# Reading a minibinder interface on a PLAT domain protein

The starting design is a 91-residue minibinder that lays four strands and their loops against a PLAT domain-containing protein from Streptosporangium. Every structure and binding outcome here comes from computation, and none from measurement.

Target sequence: MLVGTLCTAFAGGVDAVKGARSLFGRPAPGSEASVTEPVAANATPWNPCQVMRGSARLQAGKSLVAAVRQPYDKKARYHFELIEVGGDGTWTVALPLDPGDPAAGGRTYKITLLDADSRWVAHVIDAAGGGSETSWKARATPPRSSSLISFSILRSLGTGNC

Starting design: MEIGQQSIRELSPEEEKEFKKLKEKLKKAKTFKEREKLVKKVAKKLKFKKVTMVINKAKLTGDLAVVVKFEDKDGEIIELIIFFDPGESIN

This is the structural model for those sequences.
Amino acid sequence: MLVGTLCTAFAGGVDAVKGARSLFGRPAPGSEASVTEPVAANATPWNPCQVMRGSARLQAGKSLVAAVRQPYDKKARYHFELIEVGGDGTWTVALPLDPGDPAAGGRTYKITLLDADSRWVAHVIDAAGGGSETSWKARATPPRSSSLISFSILRSLGTGNC
Amino acid sequence: MEIGQQSIRELSPEEEKEFKKLKEKLKKAKTFKEREKLVKKVAKKLKFKKVTMVINKAKLTGDLAVVVKFEDKDGEIIELIIFFDPGESIN
Repeated sequence: MLVGTLCTAFAGGVDAVKGARSLFGRPAPGSEASVTEPVAANATPWNPCQVMRGSARLQAGKSLVAAVRQPYDKKARYHFELIEVGGDGTWTVALPLDPGDPAAGGRTYKITLLDADSRWVAHVIDAAGGGSETSWKARATPPRSSSLISFSILRSLGTGNC
Repeated sequence: MEIGQQSIRELSPEEEKEFKKLKEKLKKAKTFKEREKLVKKVAKKLKFKKVTMVINKAKLTGDLAVVVKFEDKDGEIIELIIFFDPGESIN
């Protein structure tokens, strides 16, 4: 398991085995995603607004969504961010980790990349209001979504702005 | 027809039960007006402060769906989004 931040986002790679696990007789592979930045070798806390980069291949009708949550607070809402995947399969997103809240420093956040139903995402962003065209908050993950990658990080001290 | 549900808060057991029933009834309704009546009845029974129901055209895709927002007394929202299959009437 050479993980150290193993095959996690910090290792600069996705757990491709997870997304592409092929056992004889299994259906065609589902969506896959990998994270290339931040590089795990620099296991430093994430900024209040952290840029994340990677690649993905999505099944038809799916969108890539980052879900951000404090895992030990059962009342915490997810922050969801829609990620645009380029034609070459690469993507970049700025993830807010409560960037205006200095008390968030040192807290653990769970980051999950989901393949979510594109029709759902398009409407839920509109319905959430607030003027954002790429983000929303909710208590639960979108229906019919699957976790592609999940990992935890520490939030650095201070504040920032996305 | 598929119906997705999202809320910022946890639902009570009563709300879970009523929303499950509502989703079943919405799938049988044939018109927007019938669906509106069902939604308003549930909003009244569960004592929501406000309910809205609109046809939404998604800015990202142009897709049409019906969005229902139930606002409770604390301002928290429970959303239903109703997706229509090809051939089903949104009106």

The site centres on a target helix running from Ser118 to Ala128. Binder residues Asn56 and Asp63 hydrogen-bond to its His123, while Ala58, Ala65, Ile81 and Phe83 lie against the same ring. The binder's first strand reaches across target Trp120 toward Trp136, Ala138, Arg139 and Arg144. Each variant is compared with the baseline, meaning the best design so far.

## The outer strands and Trp120

As long as G4F, Q5K and E79L are included, the binder is predicted to outbind the starting design by a wide margin. Gly4 only grazes target Trp120, whereas Phe4 nestles against Asp117, Trp120, Pro143 and Arg144. Lys5 merely brushes Pro143, and Leu79 keeps the old contact with target Ala127 while removing a charge beside it. Added nonpolar burial is a plausible explanation, though the changes share the credit. All three enter the baseline.

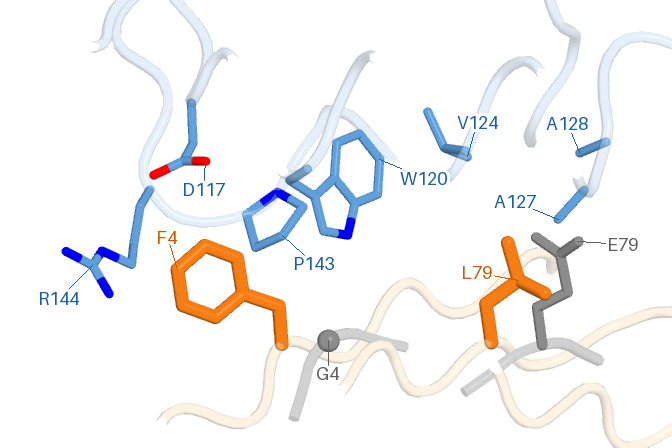
G4F and E79L near target Trp120, Ala127, Pro143 and Arg144, with old side chains gray, new ones orange and target residues blue. Dashes in these pictures mark polar contacts in a single prediction; the text follows the consensus of the predictions, so the two can differ.

L79Y, I81L and F83L render the binder less potent in the prediction. All three positions lose steady contact with the target helix, while binder Ile77 and Leu80 now meet Ala128 and the Trp120/Val124 pair, respectively. The fourth strand appears to sit differently, so staying hydrophobic does not guarantee the same fit.

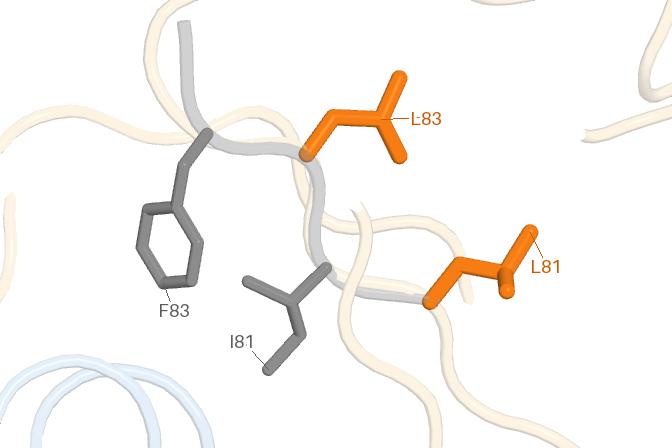
I81L and F83L, with the old binder laid onto the new pose and no target residue near enough to draw.

## The surface around His123 and Asp126

Per the model, N56K, D63H and I81V probably impair recognition severely. No reliable placement emerges, so we can reason only from the old contacts. Asn56 bonds to target His123 and Asp126, Asp63 to His123 and Arg119, and Ile81 covers Trp120, His123 and Val124. Altering both polar anchors while trimming their nonpolar neighbour may remove too much support.

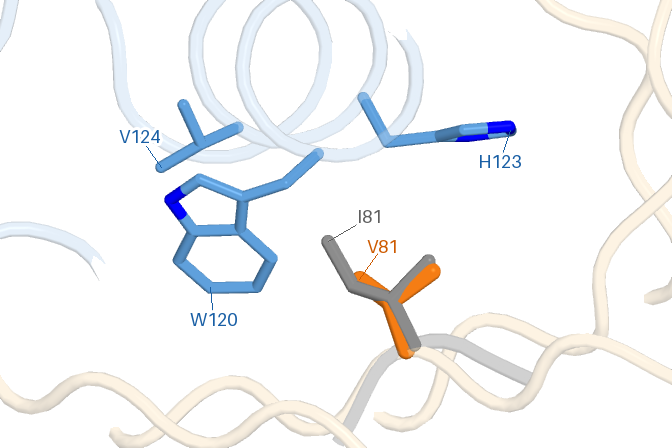
I81V beside target Trp120, His123 and Val124.

With K57M, A58R and F83W included, the binder is expected to fall far below the baseline. Its position is again uncertain. Lys57 is marginal in the baseline, but Ala58 rests on target Ala122 and His123, and Phe83 on Arg119, Trp120 and His123. Arginine and tryptophan may be too large for those places.

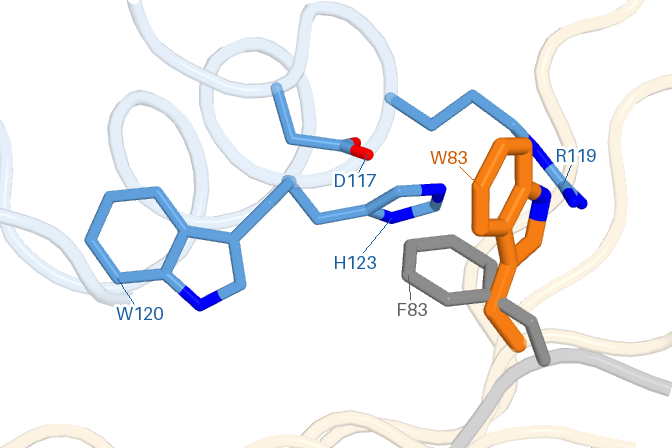
F83W laid onto the baseline pose, near target Asp117, Arg119, Trp120 and His123.

A58T, A65V and K69P make the binder much less potent, by prediction. The model cannot settle on a complex. Branched side chains replace the two alanines touching target His123 and could crowd it. Proline removes Lys69's hydrogen bond to the target's Ala127 backbone and may also distort the strand.

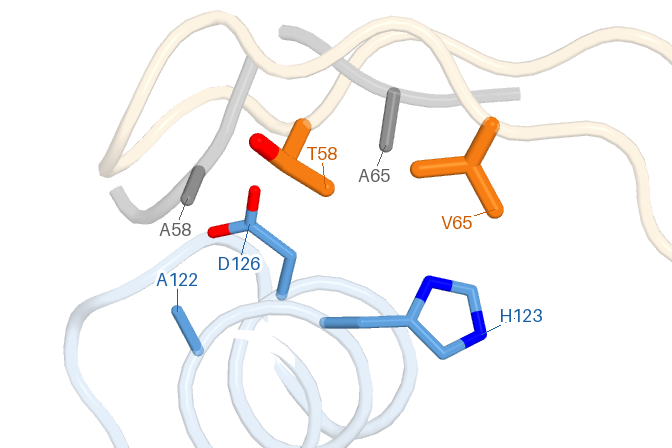
A58T and A65V near target Ala122, His123 and Asp126.

The model suggests that S7E, N56R and K59R weaken recognition. Glu7 settles against target Ala140, and Arg59 adds a salt bridge to Asp126 while keeping its backbone bond. However, Arg56 loses asparagine's hydrogen bonds to His123 and Asp126, and binder Asp63 loses its Arg119 salt bridge and its side-chain bond to His123. The new pairing apparently cannot repay a disrupted network.

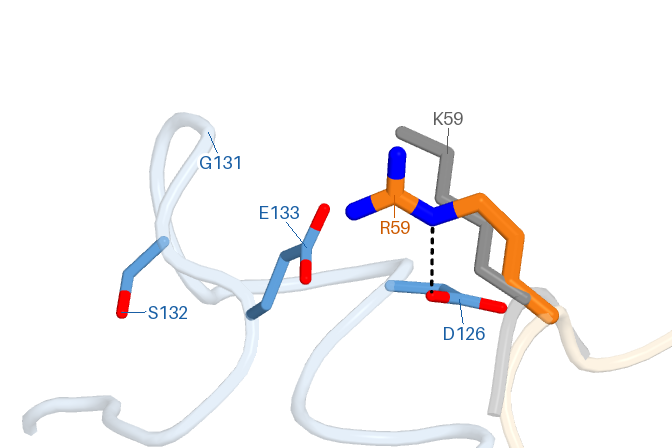
K59R with target Asp126, Gly131, Ser132 and Glu133.

When L64F, A65H and F83M are included, predicted binding drops far below the baseline. There is no trustworthy pose to inspect. Leu64 is peripheral in the baseline, but histidine puts a ring where little Ala65 meets target His123, and methionine replaces Phe83's flat face with a flexible chain. Either could spoil the fit.

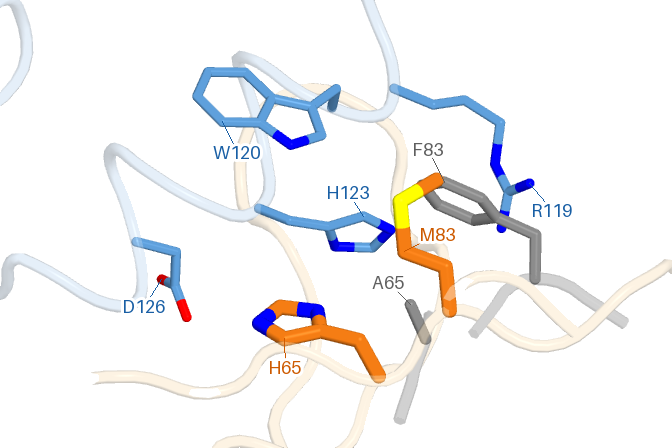
F83M and A65H near target Arg119, Trp120, His123 and Asp126.

K57D, D63T and I81T leave the binder far less potent in the calculation, which finds no dependable arrangement. Asp57 could bring negative charge near target Asp126, Thr63 cannot form a salt bridge with Arg119, and Thr81 puts a hydroxyl where isoleucine covers Trp120 and Val124. The baseline still holds only G4F, Q5K and E79L.

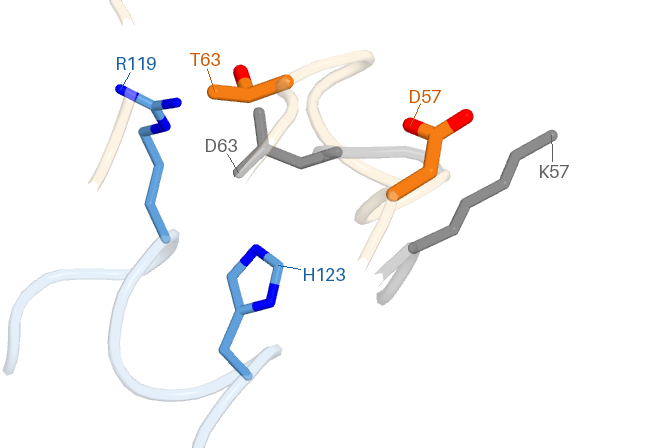
D63T and K57D laid onto the baseline pose, with target Arg119 and His123.

## The first strand, from Trp136 to Arg144

Per the model, Q6F, I8A and T52S probably enhance recognition. Gln6 touches target Trp120 and Ala138 and bonds to the Ala140 backbone. Phe6 trades that bond for a broad nonpolar patch of Trp120, Val124, Ala128, Trp136 and Ala138. Ala8 gives up a backbone pairing with Arg139, and position 52 stays off the interface.

Elsewhere, binder Thr61, Val67 and Leu79 gain contact with target Ala122, His123 and Val124, respectively, while Ile81 leaves Trp120 and Val124 and Asp63 loses its salt bridge. Phe6 is the likeliest contributor, though it is not tested alone. These three changes join the baseline.

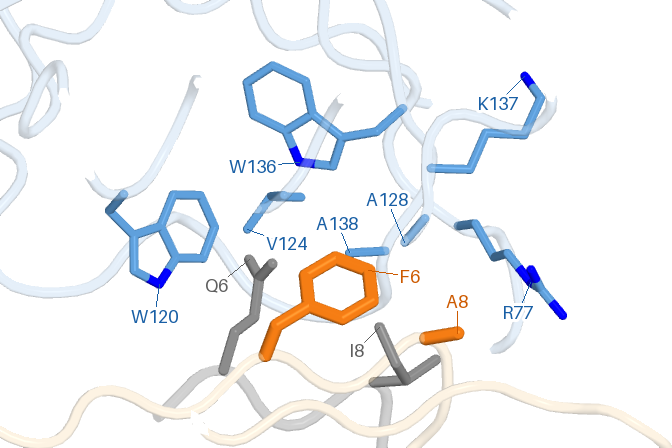
Q6F and I8A among target Arg77, Trp120, Val124, Ala128, Trp136 and Ala138.

Carrying F4Q, R9W and E76D, the binder is predicted to underperform the new baseline badly. Gln4 still touches target Trp120 but lets go of Pro143 and Arg144. Trp9 leans on Arg139, and Asp76 moves its salt bridge from target Arg77 to Arg139. These contacts may be poor compensation for the lost ring.

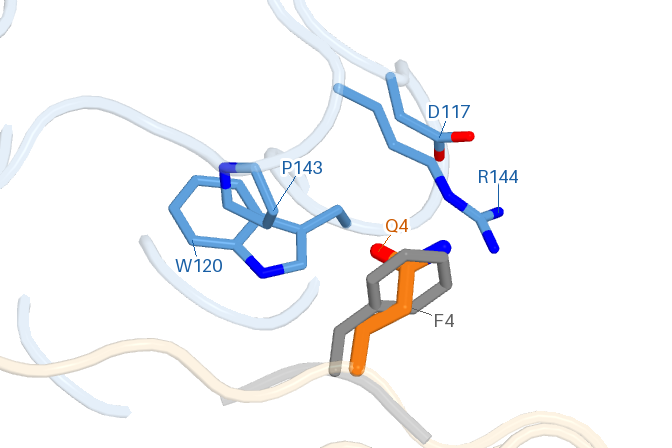
F4Q near target Asp117, Trp120, Pro143 and Arg144.

F4H, K57P and K59R render the binder neither clearly more nor less potent in the prediction. His4 lies against target Trp120 and Arg144 and hydrogen-bonds to the latter, although binder Glu2 loses its salt bridge there. Pro57 remains marginal, and Arg59 again pairs with target Asp126. Another flat ring seems workable at position 4 in this company, but the baseline stays as it is.

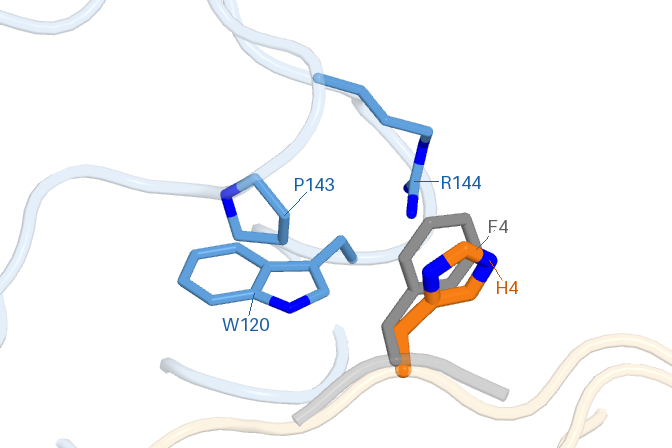
F4H against target Trp120, Pro143 and Arg144.

According to the model, F6L, D63E and E76M probably do great harm to recognition. Leu6 retains target Trp120, Val124 and Ala138 but misses Ala128 and Trp136. The longer Glu63 loses the side-chain hydrogen bond to His123, and Met76 abandons the Arg77 salt bridge. Any of these losses could contribute.

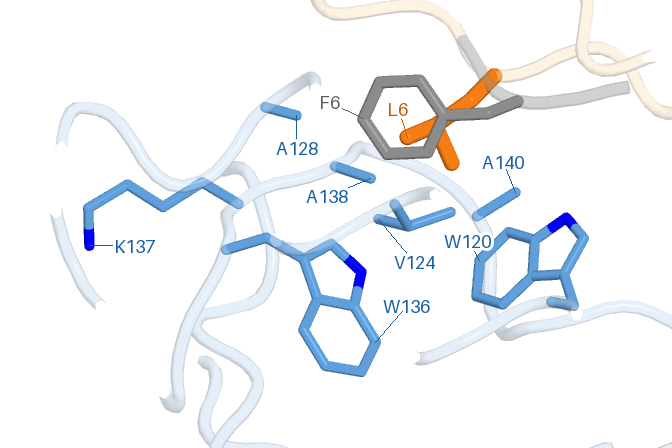
F6L among target Trp120, Val124, Ala128, Trp136 and Ala138.

With E2L, F6L and L60I in place, the binder is expected to trail the baseline by a long way. Leu2 forfeits salt bridges to target Arg119 and Arg144, and Ile60 slips off Ala122. Leu6 again misses Ala128 and Trp136. The repetition suggests that leucine underfills this patch, although both variants containing it also lose charge pairs.

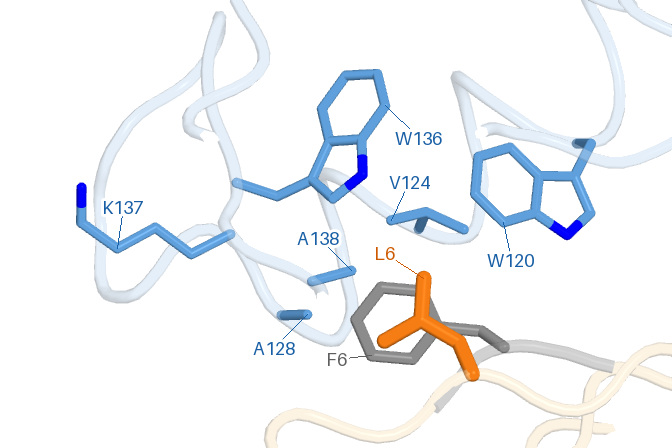
F6L with target Trp120, Val124, Ala128, Trp136, Lys137 and Ala138.

## Where the strands and loops meet the helix

A8V, R9Q and F83Y sharply reduce the binder's computed potency. Val8 gains backbone bonds to target Arg139, Gln9 rests on that residue, and Tyr83 bonds to the backbone of Arg119 and Trp120. Meanwhile, binder Asp63 loses its backbone bond to His123, and Glu76 its salt bridge to target Arg77. The contacts do not readily explain so large a fall.

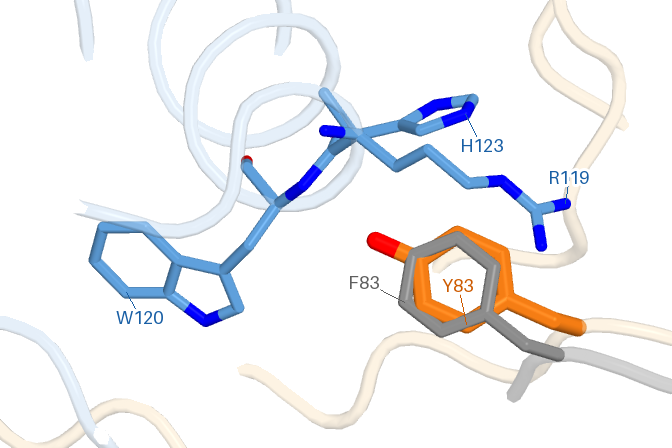
F83Y beside target Arg119, Trp120 and His123.

Per the model, F4G, F6Q and A65G probably impair recognition. Gly4 only skims target Trp120 and Pro143, and Gly65 nearly loses touch with His123. Gln6 no longer reaches Val124 or Ala128, but it hydrogen-bonds to Trp120, Trp136 and the Ala140 backbone, which may cushion the removal of both rings.

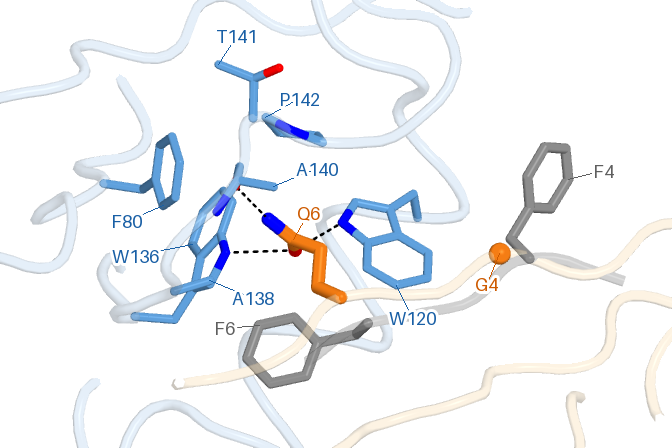
F6Q and F4G near target Trp120, Trp136, Ala138, Ala140 and Pro142.

As long as F4V, K5Q and F6Q are included, the binder is predicted to underperform the baseline greatly. Val4 holds target Trp120 and Pro143 but not Arg144, and Gln5 makes no lasting contact. Gln6 bonds to the Ala140 backbone but to neither tryptophan, while binder Val67 and Leu79 lose His123 and Val124, respectively. Valine covers more than glycine, yet this variant falls further, so size at position 4 cannot be the whole story.

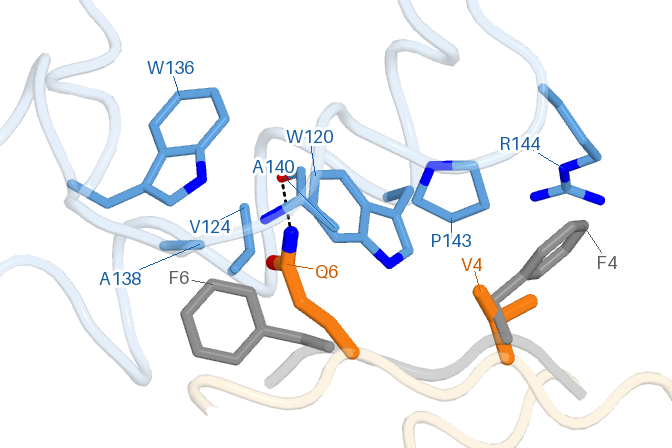
F6Q and F4V near target Trp120, Val124, Trp136, Pro143 and Arg144.

A8Y, E10V and D63L render the binder much less potent in the model. Tyr8 reaches target Arg77 and Ala128 and bonds to the Ala128 backbone, while position 10 stays peripheral. Leu63 keeps its backbone bond to His123 but loses the side-chain bond and the Arg119 contact. Binder Lys69 also releases Ala127. A weakened hold on the helix plausibly outweighs the tyrosine's gains.

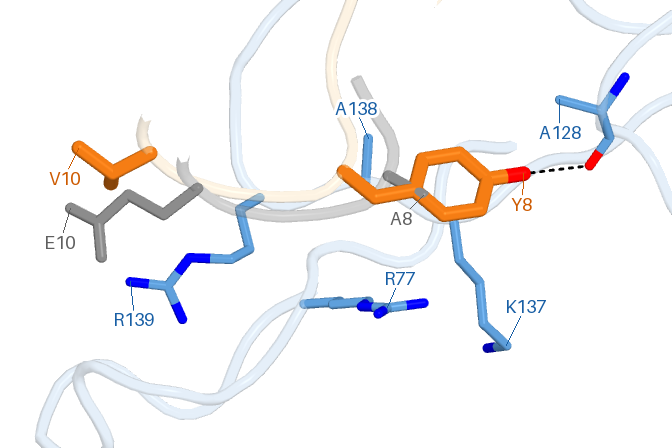
A8Y and E10V near target Arg77, Ala128, Lys137, Ala138 and Arg139.

The model indicates that N56D, A65L and L79M probably damage recognition severely, and it cannot place the binder with confidence. Asp56 would set a negative charge beside target Asp126, and Leu65 could crowd His123. Met79 is a milder exchange for the leucine touching Val124 and Ala127, but its effect cannot be separated.

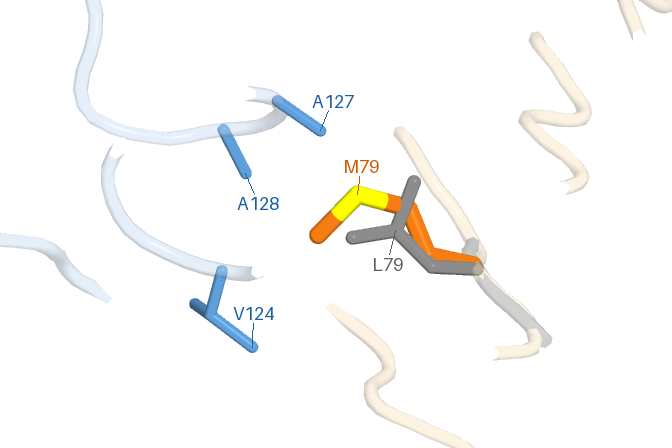
L79M laid onto the baseline pose, near target Val124, Ala127 and Ala128.

## What this target asks of a binder

The best design overall carries G4F, Q5K, Q6F, I8A, T52S and E79L. It is predicted to bind far better than the start, with a confidently modelled interface.

Final design: MEIFKFSARELSPEEEKEFKKLKEKLKKAKTFKEREKLVKKVAKKLKFKKVSMVINKAKLTGDLAVVVKFEDKDGEIILLIIFFDPGESIN

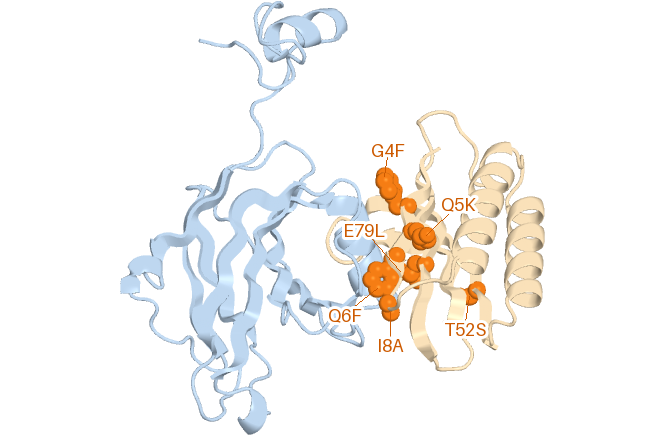
The whole final complex, with the target pale blue, the binder pale orange and side chains that differ from the start as orange spheres.

Because changes always come in groups, these preferences are inferences. The predictions favor flat rings on the binder's first strand: phenylalanine, or perhaps histidine, at position 4 against target Trp120 and Arg144, and phenylalanine at position 6 spanning Trp120, Val124, Ala128, Trp136 and Ala138.

Around target His123, they favor the original fit: Asn56 and Asp63 for hydrogen bonds, small alanines at 58 and 65, and Ile81 and Phe83 for nonpolar cover. Leu79 suits target Val124 and Ala127. At the edges, the favored design keeps Glu2 and Glu76 paired with target arginines, Lys59 beside Asp126 and Lys69 bonded to the Ala127 backbone.

The predictions argue against enlarging binder positions 58 and 65, replacing Asn56, Asp63, Ile81 or Phe83 even with close relatives, and removing the rings at 4 and 6. They also discourage trading the hold on the target helix for extra contacts at the rim.